# Side-chain edits in a minibinder against a Schistosoma DUF6451 protein

The target is a DUF6451 domain-containing protein from Schistosoma margrebowiei.

Target sequence: MENVESFTYLGSIIDEQGGSDADVKARIGKASTAFLQLKNIWNSKQLSTNIKVRIFNTNVKAVLLYRAETWRTTTTTIKKVQVFINSCLRKILNIHWPDTISNSLLWERTNQLPAEEEIRKRR

Starting binder sequence: DLEAALERIDEPMREAERNPGGITELLAAFVNLYARHRGGSKQLKSLLTATLETFREVFEDDDDDDDDDDEARYRRRLKRRAERLAERAQ

Predicted complex (target, then binder):
Amino acid sequence: MENVESFTYLGSIIDEQGGSDADVKARIGKASTAFLQLKNIWNSKQLSTNIKVRIFNTNVKAVLLYRAETWRTTTTTIKKVQVFINSCLRKILNIHWPDTISNSLLWERTNQLPAEEEIRKRR
Amino acid sequence: DLEAALERIDEPMREAERNPGGITELLAAFVNLYARHRGGSKQLKSLLTATLETFREVFEDDDDDDDDDDEARYRRRLKRRAERLAERAQ
């Protein structure tokens, strides 16, 4: 029991590197700041949606998913990341109620993979 | 035309999407693009600034980096040039 408790305690620390809500929340915060800094890009009528999505991938999603291959993510953590990405993509596409679309269609239109797959392929 | 100018950096953008280390080449591309289009584009300035912040985030984990080889020196020089342009560019 004692070795299991000690290993579990240490393993919990290691797993928090990959699955810690605090680490993921910090990344979401930094990515959110980056997204807001680029508001004049998202609001531009000169830039195509394709270009906006690519800027999102390089300047927002890169911050969000930096070193995500070291994460031990849970389903809840992946969902939080996915919710943030979807929110940004809908703003880029200028999609507002009542003109909602499914997540599958959103990803198809923006050439995005589900967040779980994005994280998995980084490993 | 802004979109045409951004199309010119397609390859650095693809590299940065695939590999976060590619942000260095993207920052270099934005530095060069902004310098060439000194018409005062606020969008290019915003892109340069945001890319610089992303660059800082990607290399934040290496702030105690003892790897003072040519790439590290290049990154520091590029960062300094980008900071100068973002502050005083026209």
């Amino acid at each position: 029991m004692e070795n299991v408790e000690s290993f579990t305690y240490l393993g919990s620390i290691i797993d928090e590197q990959g699955g810690s809500d605090a680490d993921v929340k910090a990344r979401i915060g930094k990515a959110s700041t980056a997204f807001l800094q680029l508001k004049n890009i998202w609001n531009s009528k000169q830039l195509s949606t394709n270009i906006k999505v690519r800027i999102f991938n390089t300047n927002v999603k890169a911050v969000l998913l930096y070193r995500a291959e070291t994460w031990r993510t849970t389903t809840t953590t992946i969902k939080k990341v996915q919710v943030f990405i979807n929110s940004c993509l809908r703003k880029i596409l200028n999609i507002h109620w009542p003109d909602t679309i499914s997540n599958s269609l959103l990803w198809e239109r923006t050439n995005q993979l589900p967040a779980e797959e994005e994280i998995r392929k980084r490993r | 035309d802004l979109e045409a100018a951004l199309e010119r950096i397609d390859e650095p953008m693809r590299e940065a999407e695939r590999n976060p280390g590619g942000i260095t080449e993207l920052l270099a591309a934005f530095v060069n693009l902004y310098a060439r289009h000194r018409g005062g584009s606020k969008q290019l300035k915003s892109l340069l600034t945001a890319t610089l912040e992303t660059f800082r985030e990607v290399f934040e984990d290496d702030d105690d980096d003892d790897d003072d080889d040519d790439e590290a020196r290049y990154r520091r020089r590029l960062k300094r040039r980008a900071e100068r342009l973002a502050e005083r560019a026209q």

All structures and binding effects described here come from computed models of the complex, and none is measured.

## The binder's first helix

The first step, R14Q, leaves computed binding about the same as in the reference, the best design so far, which is initially the starting sequence. The binder's Arg14 lies near the like charge of the target's Arg54, whereas glutamine is neutral and only grazes that residue. Any repulsion thus removed appears to matter little, and the edit is not kept.

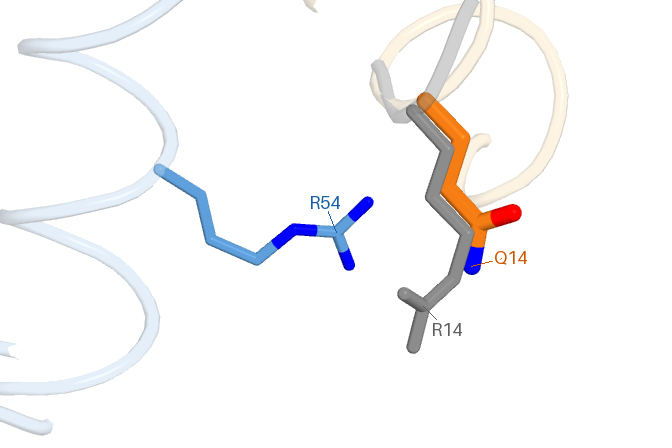
R14Q beside the target's Arg54, with the old side chain in gray, the new one in orange and target residues in blue. Throughout, dashed lines are the polar contacts of just the one model drawn; the text goes by what most predictions agree on, which may be fewer bonds.

E17N is strongly disfavored by the calculation. The binder's Glu17 forms a salt bridge with the target's Arg54 and rests against its Asn57 and Thr58. Asparagine is shorter and uncharged, so it may lack both the reach and the attraction these contacts need, although the variant cannot be placed reliably enough to confirm this. Glu17 stays.

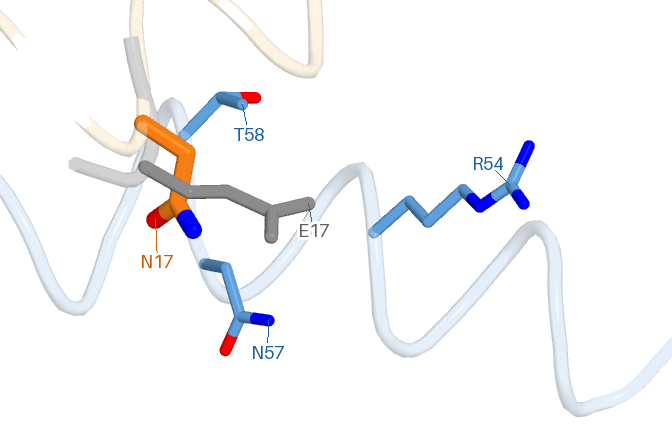
E17N with the target's Arg54, Asn57 and Thr58.

With L6N, computed binding goes down. The binder's Leu6 only brushes the target's Leu47 and Ile51, while asparagine settles against Ile51. The closer contact puts a polar amide on a hydrocarbon surface, which is probably a poor match. Elsewhere, the binder's Gln43 loses its hydrogen bond to the backbone of the target's Asn40. The edit is dropped.

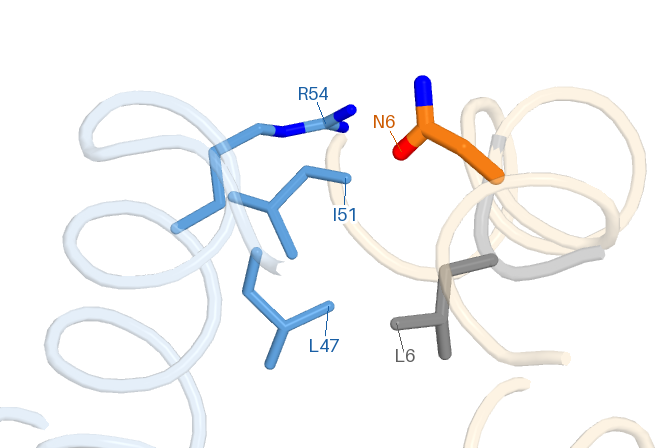
L6N with the target's Leu47, Ile51 and Arg54.

D10W makes no appreciable difference to predicted binding. The binder's Asp10 holds the target's Arg54 through a salt bridge and a hydrogen bond from its own backbone. Tryptophan gives up both and lies against the arginine instead, and the binder's Arg14 is no longer close to that positive charge. The new packing and reduced repulsion may offset the lost polar contacts. The reference keeps Asp10.

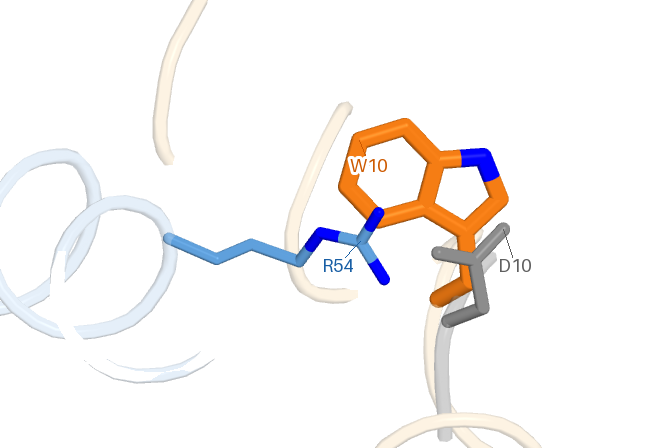
D10W beside the target's Arg54.

## Contacts of the first and third helices

L47W, in the binder's third helix, is predicted to weaken binding. The original leucine sits among the target's Leu38, Ile41 and Ile55. Tryptophan retains Leu38 and Ile55 and adds a hydrogen bond to the target's Asn59, but loses Ile41. In the first helix, the binder's Leu6 and Glu17 gain packing on the target's Ile51 and Arg54, respectively, while its Glu3 loses a hydrogen bond to Ser48 and contact with Ile51. The bulky ring seems to shift the binder's fit, and the edit is set aside.

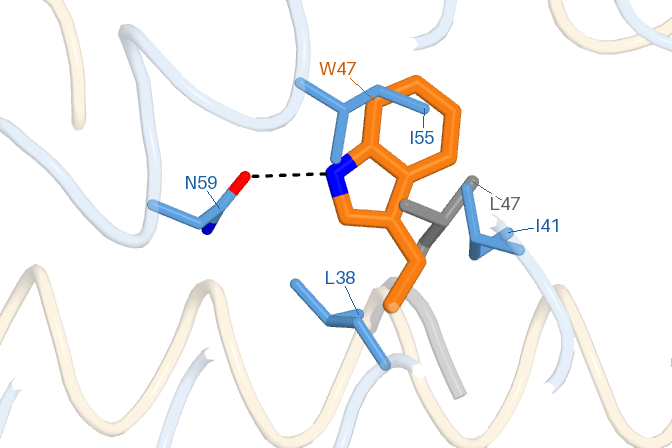
L47W with the target's Leu38, Ile41, Ile55 and Asn59.

The next step, E17L, is computed to be unfavorable. Leucine preserves the glutamate's packing on the target's Asn57 and Thr58, and the binder's Leu6 gains contact with the target's Ile51, but the salt bridge to Arg54 is gone. Both replacements at position 17 remove the negative charge, which suggests that the charge matters. The retained packing may explain why leucine costs less than asparagine. Glutamate again remains.

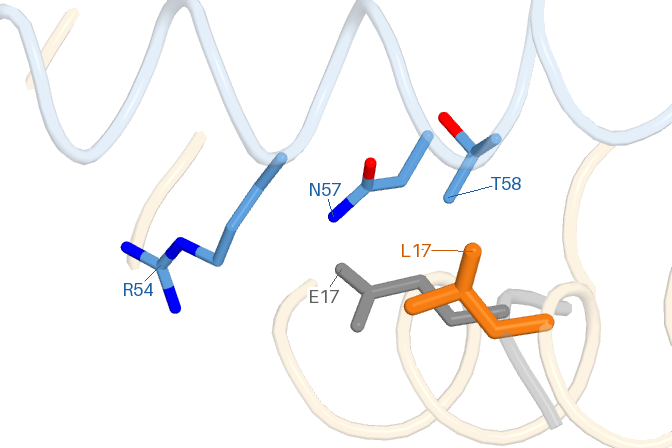
E17L with the target's Arg54, Asn57 and Thr58.

L47T gives a predicted loss and is not adopted. Threonine is smaller and more polar than leucine, and presumably covers less of the target's Leu38, Ile41 and Ile55, though its contacts are unknown because the modelled complex is uncertain. Together with the tryptophan result, this suggests that the patch suits a medium-sized aliphatic side chain.

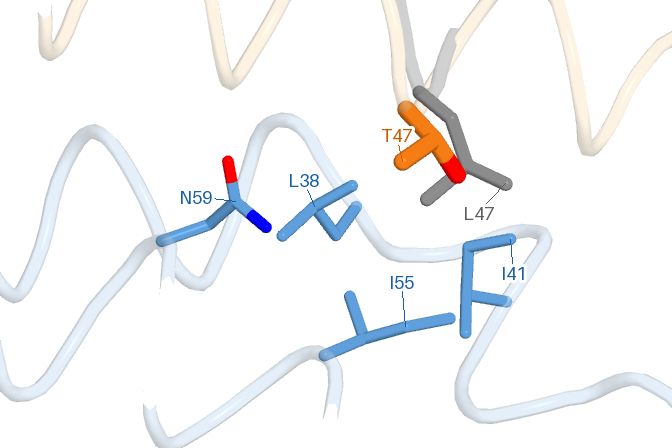
L47T with the target's Leu38, Ile41, Ile55 and Asn59.

For L2Y, computed binding falls sharply. The binder's Leu2, at the beginning of the first helix, leans on the target's own Leu47, a loop residue. The tyrosine variant has no dependable binding geometry, so a poor fit of the larger, rigid ring is only a possible explanation. The reference is unchanged.

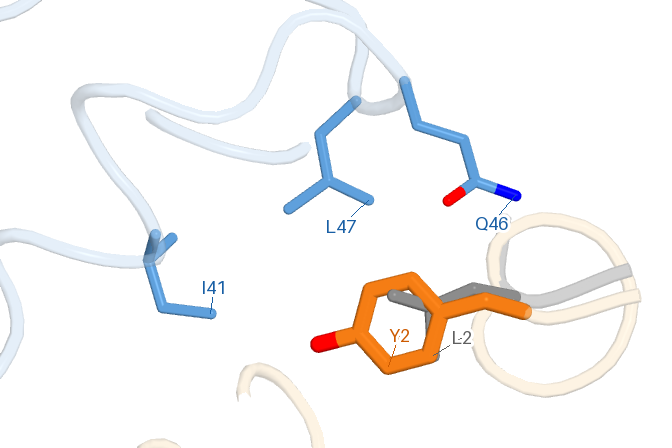
L2Y with the target's Ile41, Gln46 and Leu47.

L2D is disfavored by the calculation. Aspartate makes only marginal contact with the target's Leu47, replacing a nonpolar pairing with a short, charged group that is probably ill suited to it. Farther away, the binder's Lys42 comes to rest on the target's Asn40, while its Gln43 loses the hydrogen bond to that residue's backbone. Leu2 is retained.

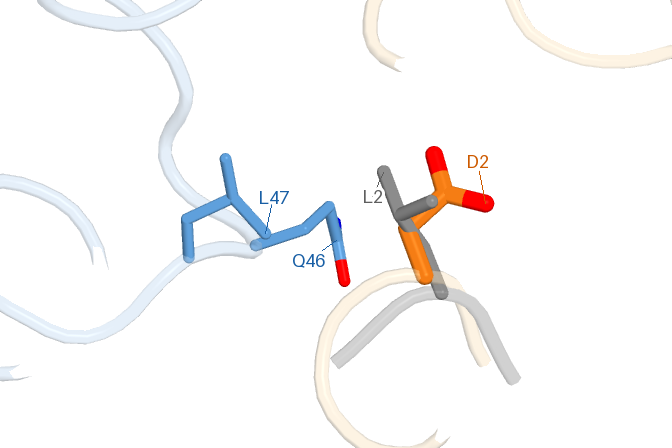
L2D with the target's Gln46 and Leu47.

## The second helix and the edges of the interface

L26I, in the binder's second helix, lowers computed binding. Leu26 contacts the target's Thr58 in the reference, and the isoleucine variant yields no trustworthy arrangement to compare with it. Isoleucine has the same size but branches closer to the backbone, which could disturb either this contact or the packing of the binder's own helices. The edit is discarded.

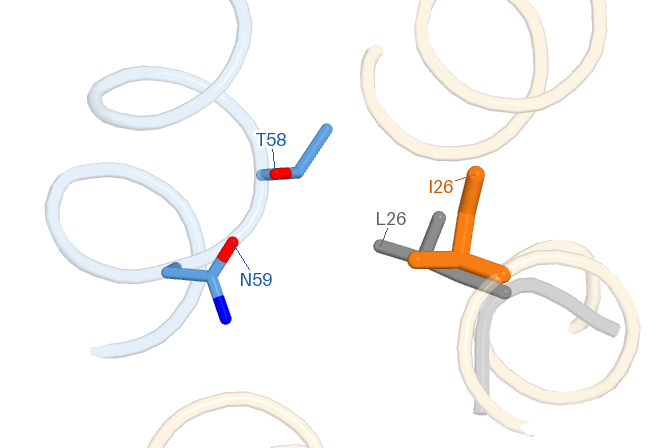
L26I with the target's Thr58 and Asn59.

E60W is essentially neutral in the calculation. Neither glutamate nor tryptophan at this position in the binder's third helix makes a lasting contact with the target. A large aromatic surface presumably offers little without a partner, and the edit is not carried forward.

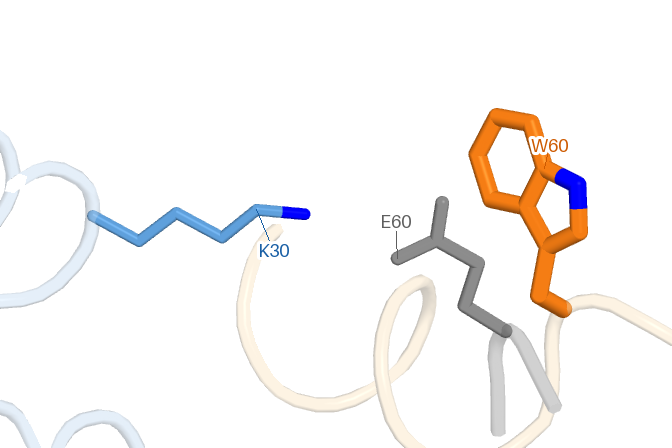
E60W with the target's Lys30.

L2G brings a large predicted loss. Glycine has no side chain to lay against the target's Leu47 and also tends to destabilize helices. Either effect could contribute, but the binder's placement is too uncertain to tell. With a larger, a charged and a minimal replacement all disfavored, position 2 appears to need both the shape and the nonpolar character of leucine, which stays.

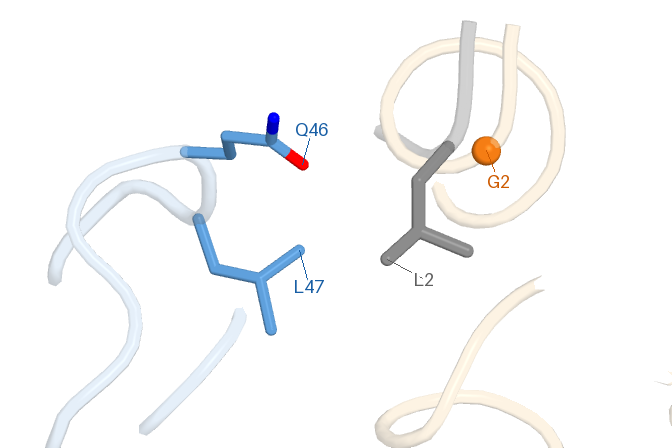
L2G with the target's Gln46 and Leu47.

E3Q is predicted to strengthen binding. The binder's Glu3 hydrogen-bonds to the side chain and backbone of the target's Ser48 and rests on its Ile51. Glutamine keeps both hydrogen bonds but packs against the target's Leu47 instead. The binder's Leu6 and Glu7 now meet Ile51 and its Arg14 lies against the target's Arg54, although its Met13 loses contact with the target's Ile55. A neutral amide is plausibly easier to accommodate than a carboxylate beside these nonpolar residues. The E3Q design becomes the reference.

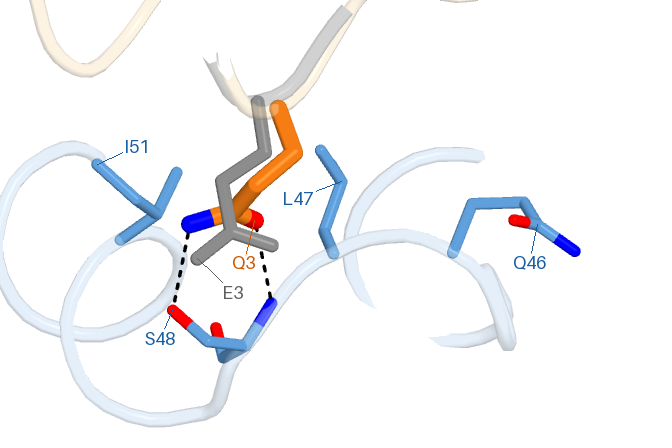
E3Q with the target's Gln46, Leu47, Ser48 and Ile51.

## The binder's third helix

D61E leaves computed binding close to that of the new reference. The edit lengthens the side chain by one methylene and keeps its charge, and neither residue engages the target consistently. As with position 60, the site seems to lie outside the working interface. Asp61 remains.

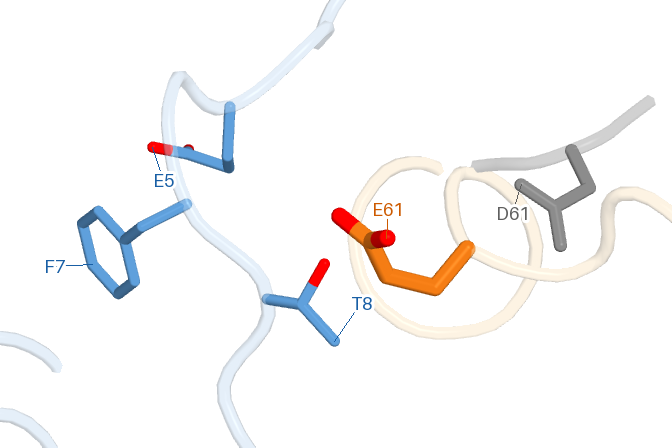
D61E with the target's Glu5, Phe7 and Thr8, the old binder being laid onto the new pose.

T54I is favored by the calculation. The binder's Thr54 touches the target's Val63, and isoleucine keeps that contact while also reaching the target's Asn59. At the other end of the interface, the binder's Gln3 adds packing on the target's Ser48. Isoleucine retains threonine's branching but is larger and lacks the hydroxyl, so it probably fills the space beside the valine better. The reference now carries both E3Q and T54I.

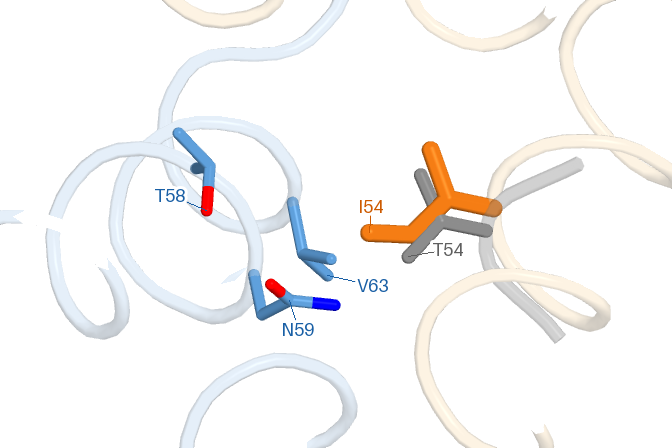
T54I with the target's Thr58, Asn59 and Val63.

With V58L, the calculation predicts weaker binding. Valine and leucine both lie against Tyr66, in a loop of the target, so the differences appear elsewhere. The binder's Glu57 loses its own contact with Tyr66, and its Glu17 loses the salt bridge to the target's Arg54, although its Asp10 gains packing on that arginine. The longer side chain may nudge the binder out of position. Val58 is kept.

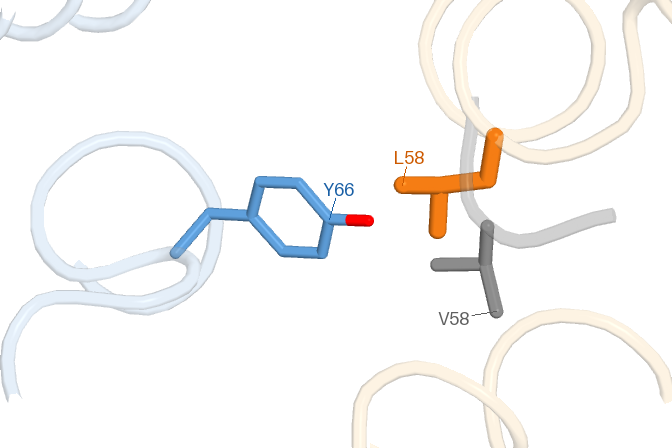
V58L beside the target's Tyr66.

T51M is computed to be highly unfavorable. The binder's Thr51 hydrogen-bonds to the target's Asn59, whereas methionine merely presses against it. The binder's Leu26 regains its earlier contact with the target's Thr58, but its Gln43 loses the hydrogen bond to the backbone of the target's Asn40. Added bulk and the loss of a polar partner for Asn59 are both plausible causes, and this edit cannot separate them. It is not adopted.

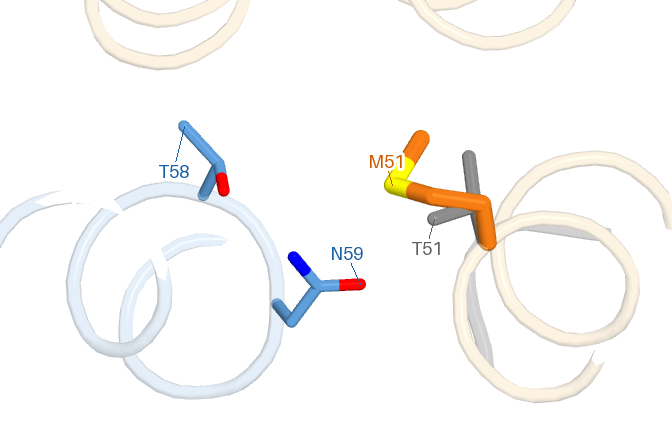
T51M with the target's Thr58 and Asn59.

## The interface as a whole

The best design overall combines E3Q and T54I. It is strongly favored over the starting binder by the calculation, and its interface is modelled with confidence.

Final binder sequence: DLQAALERIDEPMREAERNPGGITELLAAFVNLYARHRGGSKQLKSLLTATLEIFREVFEDDDDDDDDDDEARYRRRLKRRAERLAERAQ

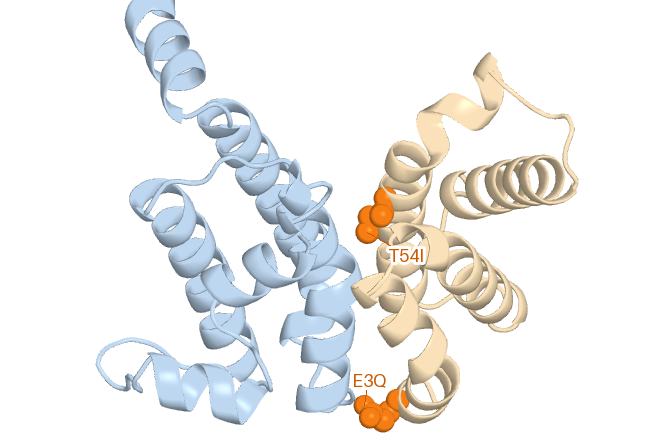
The final complex, with the target in pale blue, the binder in pale orange and the side chains that differ from the start as orange spheres.

The predictions favor aliphatic side chains of well-matched size on the target's nonpolar surfaces. The binder's Leu2 and Leu6 cover the target's Leu47, with Leu6 also meeting Ile51, and the binder's Leu47 fits among the target's Leu38, Ile41 and Ile55. Isoleucine is preferred to threonine at binder position 54, beside the target's Asn59 and Val63, and valine to leucine at position 58, against its Tyr66.

Among polar contacts, the predictions favor a neutral amide at binder position 3 for the target's Ser48, glutamate at 17 for its Arg54, and threonine at 51 for its Asn59. The hydrogen bond from the binder's Gln43 to the target's Asn40 backbone also seems worth preserving, since its loss accompanies several predicted declines, although Gln43 itself is never edited.

Binder positions 10, 14, 60 and 61 tolerate the replacements tried, without a computed benefit. The predictions argue against placing aromatic, short polar or charged residues at the binder's key leucines, removing the side chain at position 2, changing the branching at 26, neutralizing position 17, or adding bulk at 51 and 58.